# Side-chain swaps in a nanobody designed against a Dabb family protein

Target, a Dabb family protein from Alphaproteobacteria: MSFRHITLVRFKPELTEAERLAYATAVIALHRDKGREVAAAPNVGSGPNHYDFAATVDFPDEAAFRAYIASPEHKAYVENFGKPMVDQLAVIQQII

Starting nanobody, numbered sequentially along the chain: EVQLVESGGGLVQAGGSLRLSCVASGITSSTDAKAWYRQPPGNERDWVATIFLPHTEYADSVKGRFTVSRDNAKNTLYLQMNSLEPEDTATYYCWDYKRRIWGQGTLVTVSS

Computed backbone of the complex, before any changes:
Amino acid sequence: MSFRHITLVRFKPELTEAERLAYATAVIALHRDKGREVAAAPNVGSGPNHYDFAATVDFPDEAAFRAYIASPEHKAYVENFGKPMVDQLAVIQQII
Amino acid sequence: EVQLVESGGGLVQAGGSLRLSCVASGITSSTDAKAWYRQPPGNERDWVATIFLPHTEYADSVKGRFTVSRDNAKNTLYLQMNSLEPEDTATYYCWDYKRRIWGQGTLVTVSS
Repeated sequence: MSFRHITLVRFKPELTEAERLAYATAVIALHRDKGREVAAAPNVGSGPNHYDFAATVDFPDEAAFRAYIASPEHKAYVENFGKPMVDQLAVIQQII
Repeated sequence: EVQLVESGGGLVQAGGSLRLSCVASGITSSTDAKAWYRQPPGNERDWVATIFLPHTEYADSVKGRFTVSRDNAKNTLYLQMNSLEPEDTATYYCWDYKRRIWGQGTLVTVSS
């Protein structure tokens, strides 16, 4: 059983496809290198309410998720990737 | 206030090696993420590699041939390029994620 964190991202409009790829690769590496299950990919759908990218990350429990959110690694990620690249963010957590 | 200056580009034969440098001036942190991008003639800028210690990541086309590293004492980012192929011909750019700034670029030409 896992604590699942899902993030929907709308990128700043000036980002190129290459920059979006770099973002995706960094998100995947951050979590994979910690042994977390991560699935992340760009939107391939169409419609008026789409986001550009989604990431799903599974933590062993809520405490592990909260430890990640409070971590220096998460803060550094936000400063280097989140703030400079993300225009809008939507999040949800699930117990699965 | 931060500027990035690339160097080390030039003409090299296929199969050869080259090391690029990117010197950052101004105040930077060892935790700042940096990247290499490249722009082949007539094409858009492509992502090559990111360093965000302890993480390094590479585009599939360069994995196993290119290595990104940094020397924090010199504020310098490196790209070691081995087993170069003609499709690696491009202007190579250093990138600072946090500040969203580019260097001027350094031209690498790989002849067959």

All structures and outcomes below were computed rather than measured, and remain unverified predictions.

(1) Engineered into the starting design, P54E and H55F together tightened predicted binding. In CDR2, F55 kept the histidine's packing against target A29, L30 and D33 but gave up its hydrogen bond to D33. P54 had made no steady contact, whereas E54 lay near the like charge of target D33. Binder T31, F52 and L53 gained contacts with the target helices, while framework Y37 and W47 lost some. Phenylalanine plausibly suited the nonpolar A29 and L30, but neither swap was tested alone. This mutant became the reference.

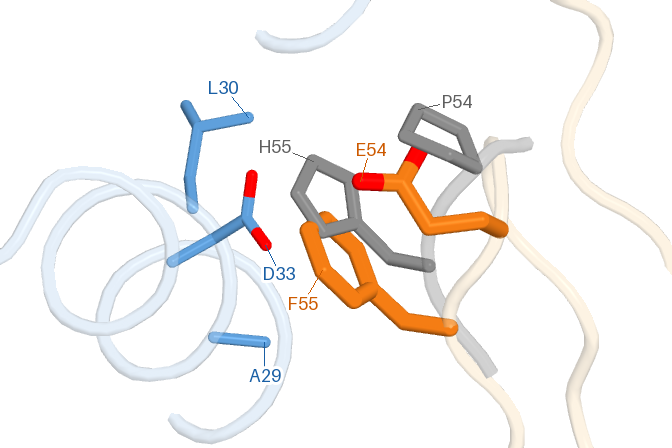
H55F and P54E near target A29, L30 and D33, with old side chains in gray, new ones in orange and target residues in blue. Dashes in these pictures mark polar contacts in a single prediction; some don't hold up in repeat predictions, and the text doesn't count them.

(2) The E57F mutant was set against the reference, and its predicted binding was superior. In CDR2, E57 had packed only against target T25, while F57 also covered A26 and A29. These small helical side chains offer no positive charge to a glutamate, and probably formed a better seat for a flat, nonpolar ring. E57F was carried forward in the new reference.

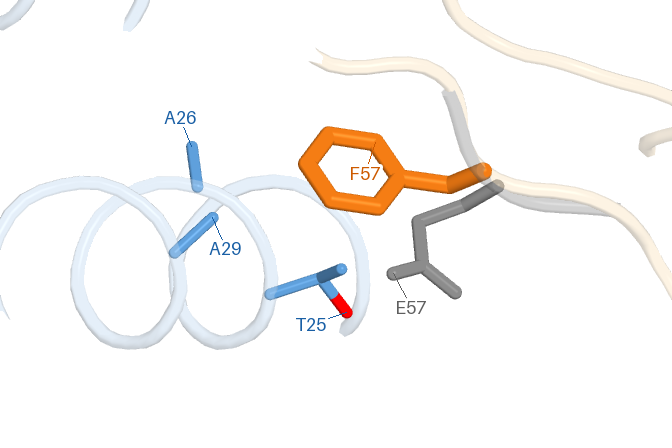
E57F with target T25, A26 and A29.

(3) Swapped into the reference, W95F impaired predicted binding. Both the old and the new CDR3 ring only grazed target E19, so the contacts did not explain the loss. The tryptophan was retained.

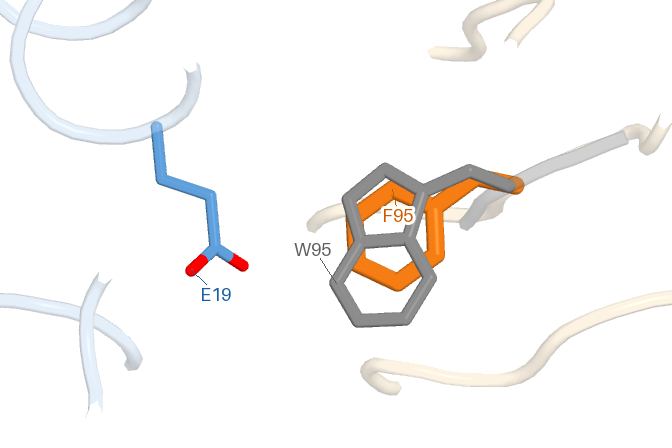
W95F with target E19.

(4) Introduced into the reference, R100N loosened predicted binding. R100, in CDR3, had formed a salt bridge with target E19 and packed against P84 in a target loop. The shorter, neutral asparagine lost the bridge and scarcely reached P84, which apparently outweighed a new contact between binder W47 and target A18. The swap was dropped.

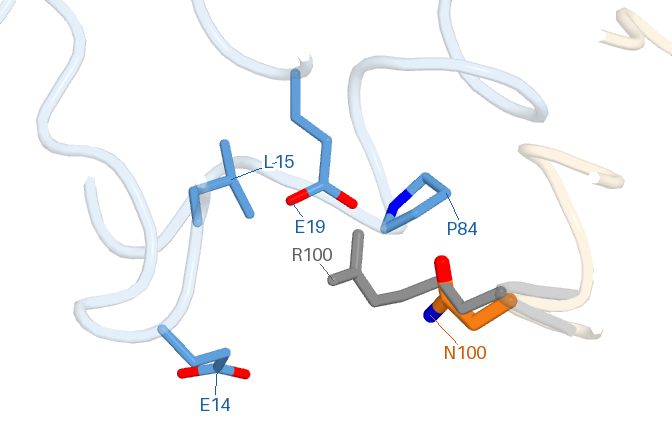
R100N with target E14, L15, E19 and P84.

(5) The mutant carrying L53A and Y97E was compared with the reference, and its predicted binding was far inferior. In CDR3, Y97 had spanned target A22, N80, F81 and M85, but E97 touched only F81. In CDR2, A53 lost the leucine's packing against target E73. Binder T31, F52 and F55 also lost contacts as W47 gained some, suggesting a shifted pose. A charge was probably ill suited to the largely nonpolar surroundings of Y97, although the two effects could not be separated. Neither swap was kept.

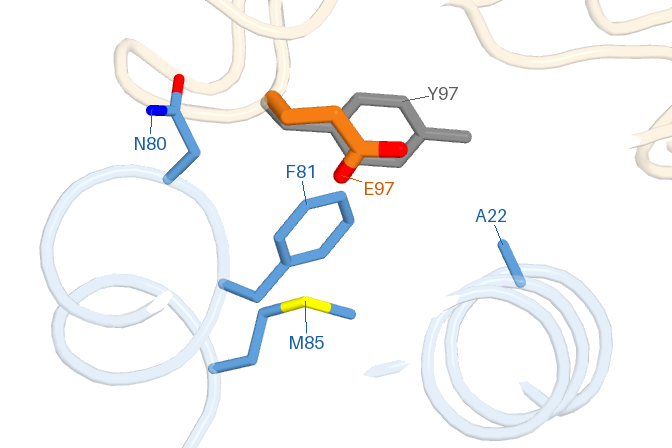
Y97E with target A22, N80, F81 and M85.

(6) Placed in the reference, R100I impaired predicted binding. Isoleucine still packed against target P84 but could not form the salt bridge to E19. Nonpolar contact with the loop therefore seemed insufficient to replace the charge pair, and arginine stayed.

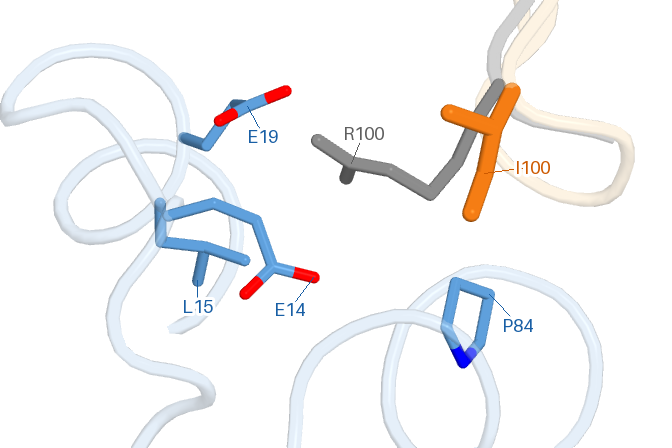
R100I with target E14, L15, E19 and P84.

(7) Engineered into the reference, K98W greatly loosened predicted binding. K98, in CDR3, had lain against target E79 and N80 and formed a salt bridge with E79. The mutant could not be placed on the target with confidence, so its contacts were unknown. A bulky, rigid ring may have fitted poorly against this polar stretch of helix. The reference was unchanged.

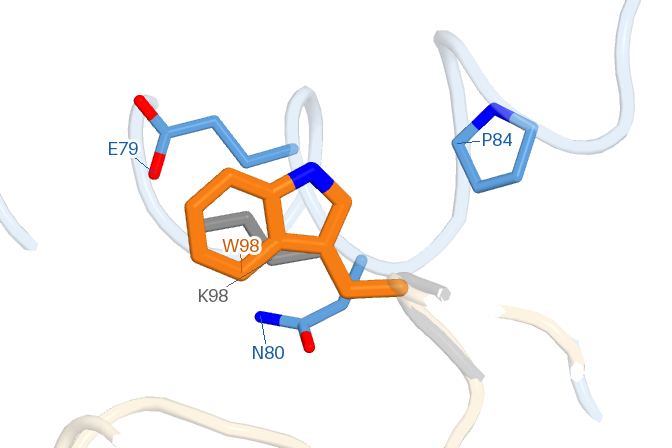
K98W with target E79, N80 and P84.

(8) The mutant combining K98G and R100N was set against the reference, and its predicted binding was far weaker. G98 only brushed target E79, N80 and P84, N100 made no steady contact, and the salt bridges to target E79 and E19 were both gone. Because R100N alone had cost less, removing the side chain at 98 probably added to the loss. Both swaps were discarded.

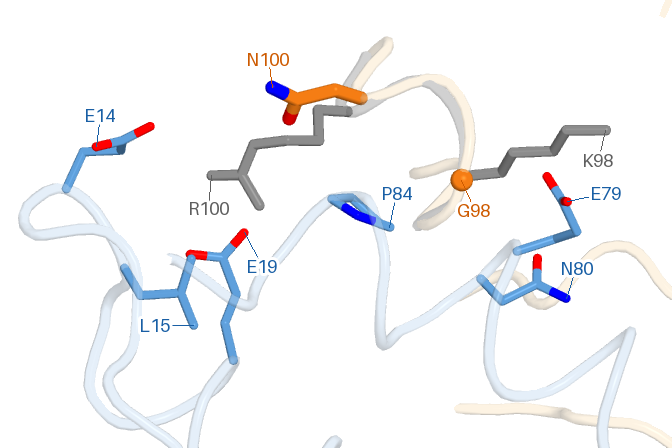
K98G and R100N with target E14, L15, E19, E79, N80 and P84.

(9) Swapped in together, A33Y and F57N severely impaired predicted binding. A33, in CDR1, had sat against target N80 and F81, with a backbone hydrogen bond to N80, and F57 had covered target T25, A26 and A29. The mutant had no reliable modelled position. Tyrosine may have crowded a close approach, and asparagine may have covered the alanines poorly, but neither cause was isolated. Neither swap was kept.

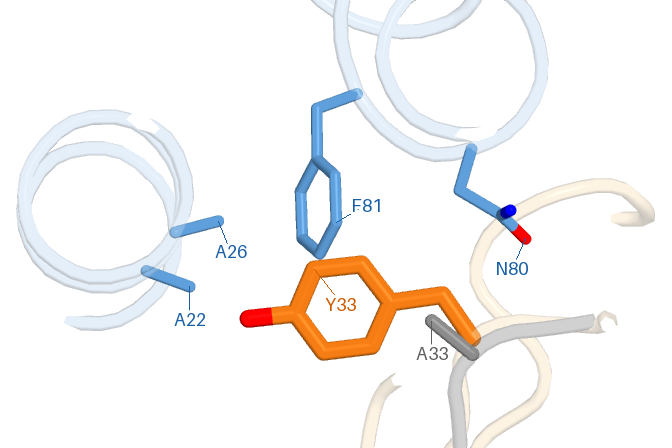
A33Y with target A22, A26, N80 and F81, the mutant laid onto the reference pose.

(10) Built into the reference, R100L greatly loosened predicted binding. Like isoleucine, leucine kept the packing against target P84 and lost the salt bridge to E19. Binder Y97 also lost its contact with target N80, which may partly explain why the penalty was larger. Arginine was again retained.

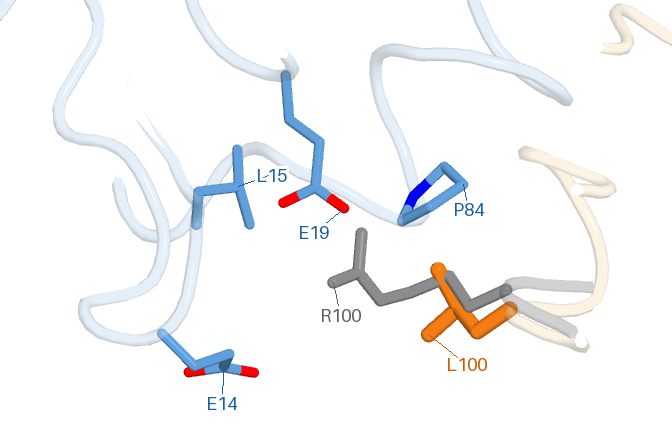
R100L with target E14, L15, E19 and P84.

(11) The Y97S mutant was compared with the reference, and its predicted binding was far inferior. Serine made a hydrogen bond to the backbone of target N80 but lost the ring's packing against A22, N80, F81 and M85. Binder F52 lost target A26 while gaining N80, F55 lost A29, and W47 gained L21 and T25. The hydrogen bond apparently could not make up for the broad surface that tyrosine had covered, and the swap was dropped.

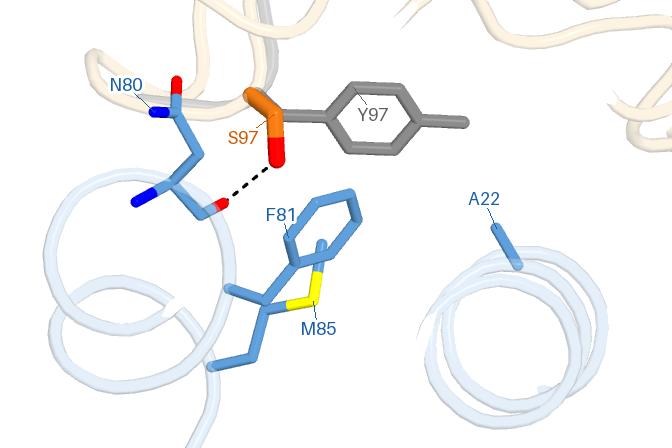
Y97S with target A22, N80, F81 and M85.

(12) Swapped into the reference, E54Q and R100K did not appreciably alter predicted binding. E54 had no steady contact in the reference, whereas Q54 formed a hydrogen bond to target D33. K100 formed a salt bridge with target E14 instead of E19, still packed against P84 and hydrogen-bonded to its backbone, but lay near the like charge of target K12. This was consistent with a preference for a long, positive side chain at 100, although the swaps could have offset each other. The reference stayed as it was.

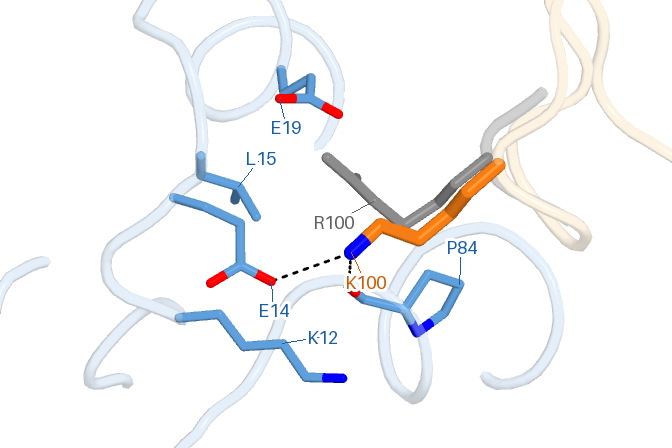
R100K with target K12, E14, L15, E19 and P84.

(13) Engineered into the reference, F55P and Y97I greatly loosened predicted binding. P55 no longer covered target A29 and L30 and only grazed D33, while I97 retained just F81. Binder F57 lost target T25 and A26, and R100 lost P84, although W47, L53 and W95 gained contacts. Removing rings from both CDR2 and CDR3 probably unsettled the interface, with the share of each swap unknown. Both were discarded.

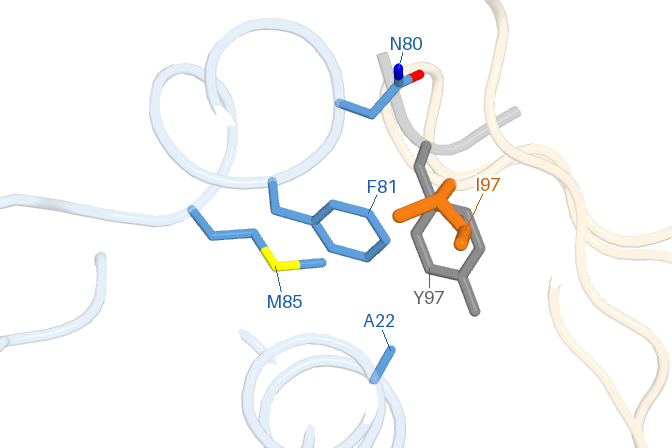
Y97I with target A22, N80, F81 and M85.

(14) The Y97L mutant was set against the reference, and its predicted binding was far poorer. Leucine packed against target F81 but did not reach A22, N80 or M85. With no other contact changes to account for the loss, the size and flat shape of tyrosine seemed to matter beyond simple hydrophobicity. Y97 was retained.

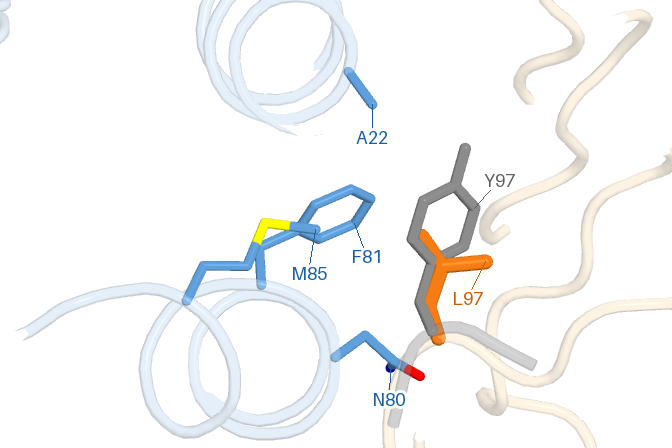
Y97L with target A22, N80, F81 and M85.

(15) Swapped in together, F52E and F55Y severely impaired predicted binding. In CDR2, F52 had nestled among target A26, A76, Y77 and F81, and F55 had rested on A29, L30 and D33. The mutant's placement was too uncertain to assign contacts. Putting a charge in the nonpolar site of F52 seemed a likelier cause than adding a hydroxyl at 55, but the pair did not establish this. Neither swap was kept.

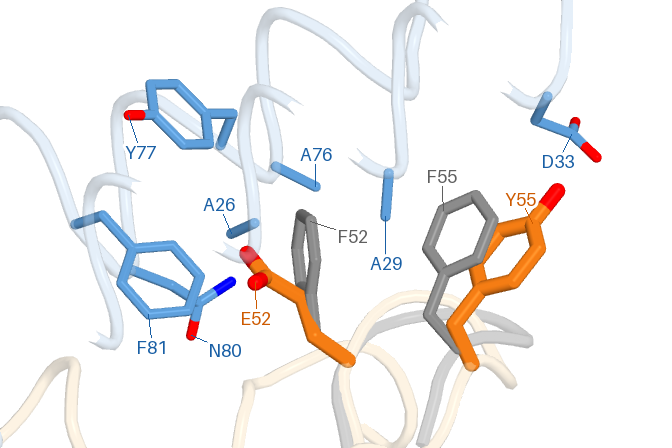
F52E and F55Y with target A26, A29, D33, A76, Y77, N80 and F81, the mutant laid onto the reference pose.

(16) Introduced into the reference, K98L loosened predicted binding. Leucine still packed against target E79 but lost both the salt bridge and the contact with N80. A shorter, branched, nonpolar side chain was probably a poor match for these polar neighbours, and the swap was dropped.

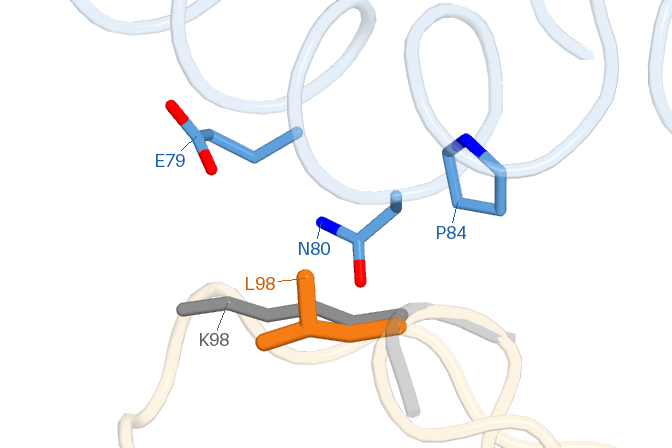
K98L with target E79, N80 and P84.

(17) The K98Q mutant was compared with the reference, and its predicted binding was indistinguishable. Glutamine lost the salt bridge but, unlike leucine, packed against both target E79 and N80. This suggested that reach and polarity mattered more at 98 than the charge itself. With no gain, the reference kept its lysine.

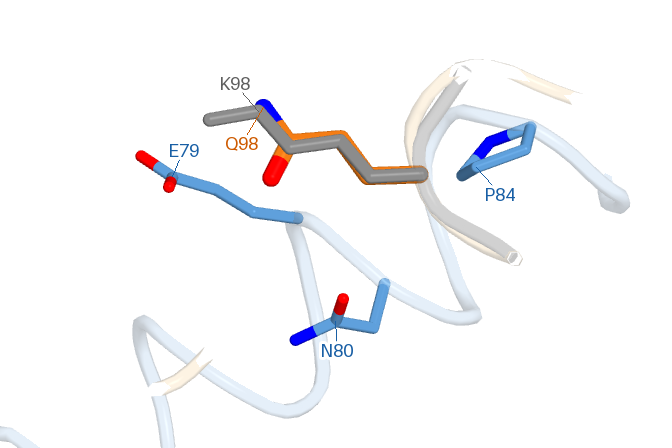
K98Q with target E79, N80 and P84.

(18) Swapped into the reference, F52Q severely impaired predicted binding. Glutamine kept contact with target F81 but lost A26, A76 and Y77. Binder F55 lost target A29 and K98 lost N80, while W47 gained L21, A22 and T25, suggesting that the nanobody had shifted. Even a neutral polar side chain thus seemed unable to replace the ring in this nonpolar site, and F52 was retained.

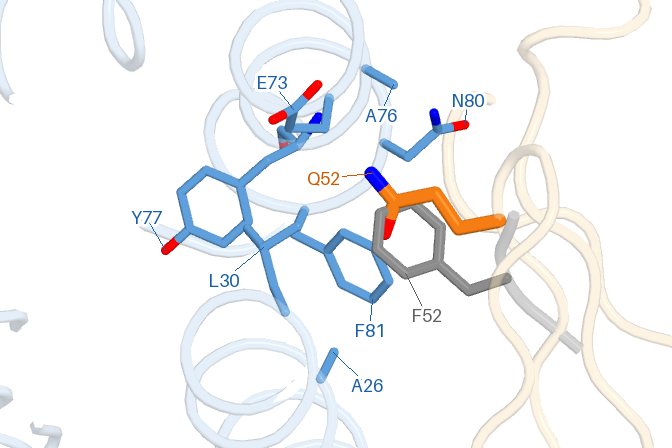
F52Q with target A26, L30, E73, A76, Y77, N80 and F81.

The best design was mutant 2, carrying P54E, H55F and E57F. Its interface was modelled with confidence, and its predicted binding was far stronger than that of the starting nanobody.

Final sequence: EVQLVESGGGLVQAGGSLRLSCVASGITSSTDAKAWYRQPPGNERDWVATIFLEFTFYADSVKGRFTVSRDNAKNTLYLQMNSLEPEDTATYYCWDYKRRIWGQGTLVTVSS

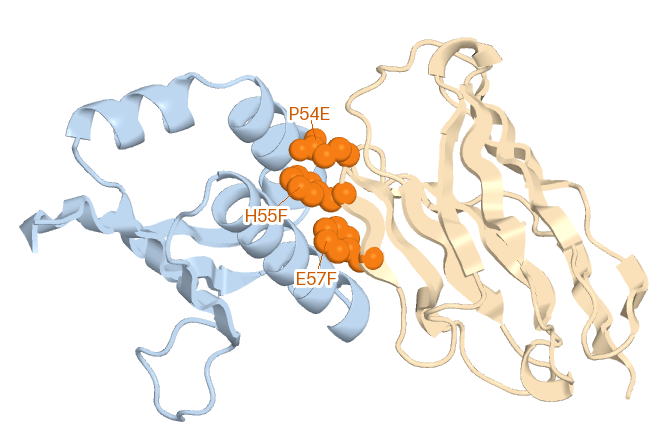
The final complex, with the target in pale blue, the binder in pale orange and the side chains that differ from the start as orange spheres.

Overall, the predictions favored aromatic rings laid across the target's helices. Binder F52, among target A26, A76, Y77 and F81, and Y97, across A22, N80, F81 and M85, appeared to carry the core. F57 improved coverage of target T25, A26 and A29, and F55 extended it to L30, although its own contribution was not isolated. Binder T31 and A33 made backbone hydrogen bonds to target N80, and L53 packed against E73.

At the edges, the predictions favored a long, positive side chain at binder position 100, within reach of target E19 or E14, and a long, polar one, lysine or glutamine, at 98 beside target E79 and N80. They also favored keeping W95, for reasons the contacts left unclear. They argued against polar or charged replacements at 52, smaller non-aromatic residues at 97, glutamate at 57, nonpolar residues at 98, uncharged residues at 100 and, more tentatively, added bulk at 33.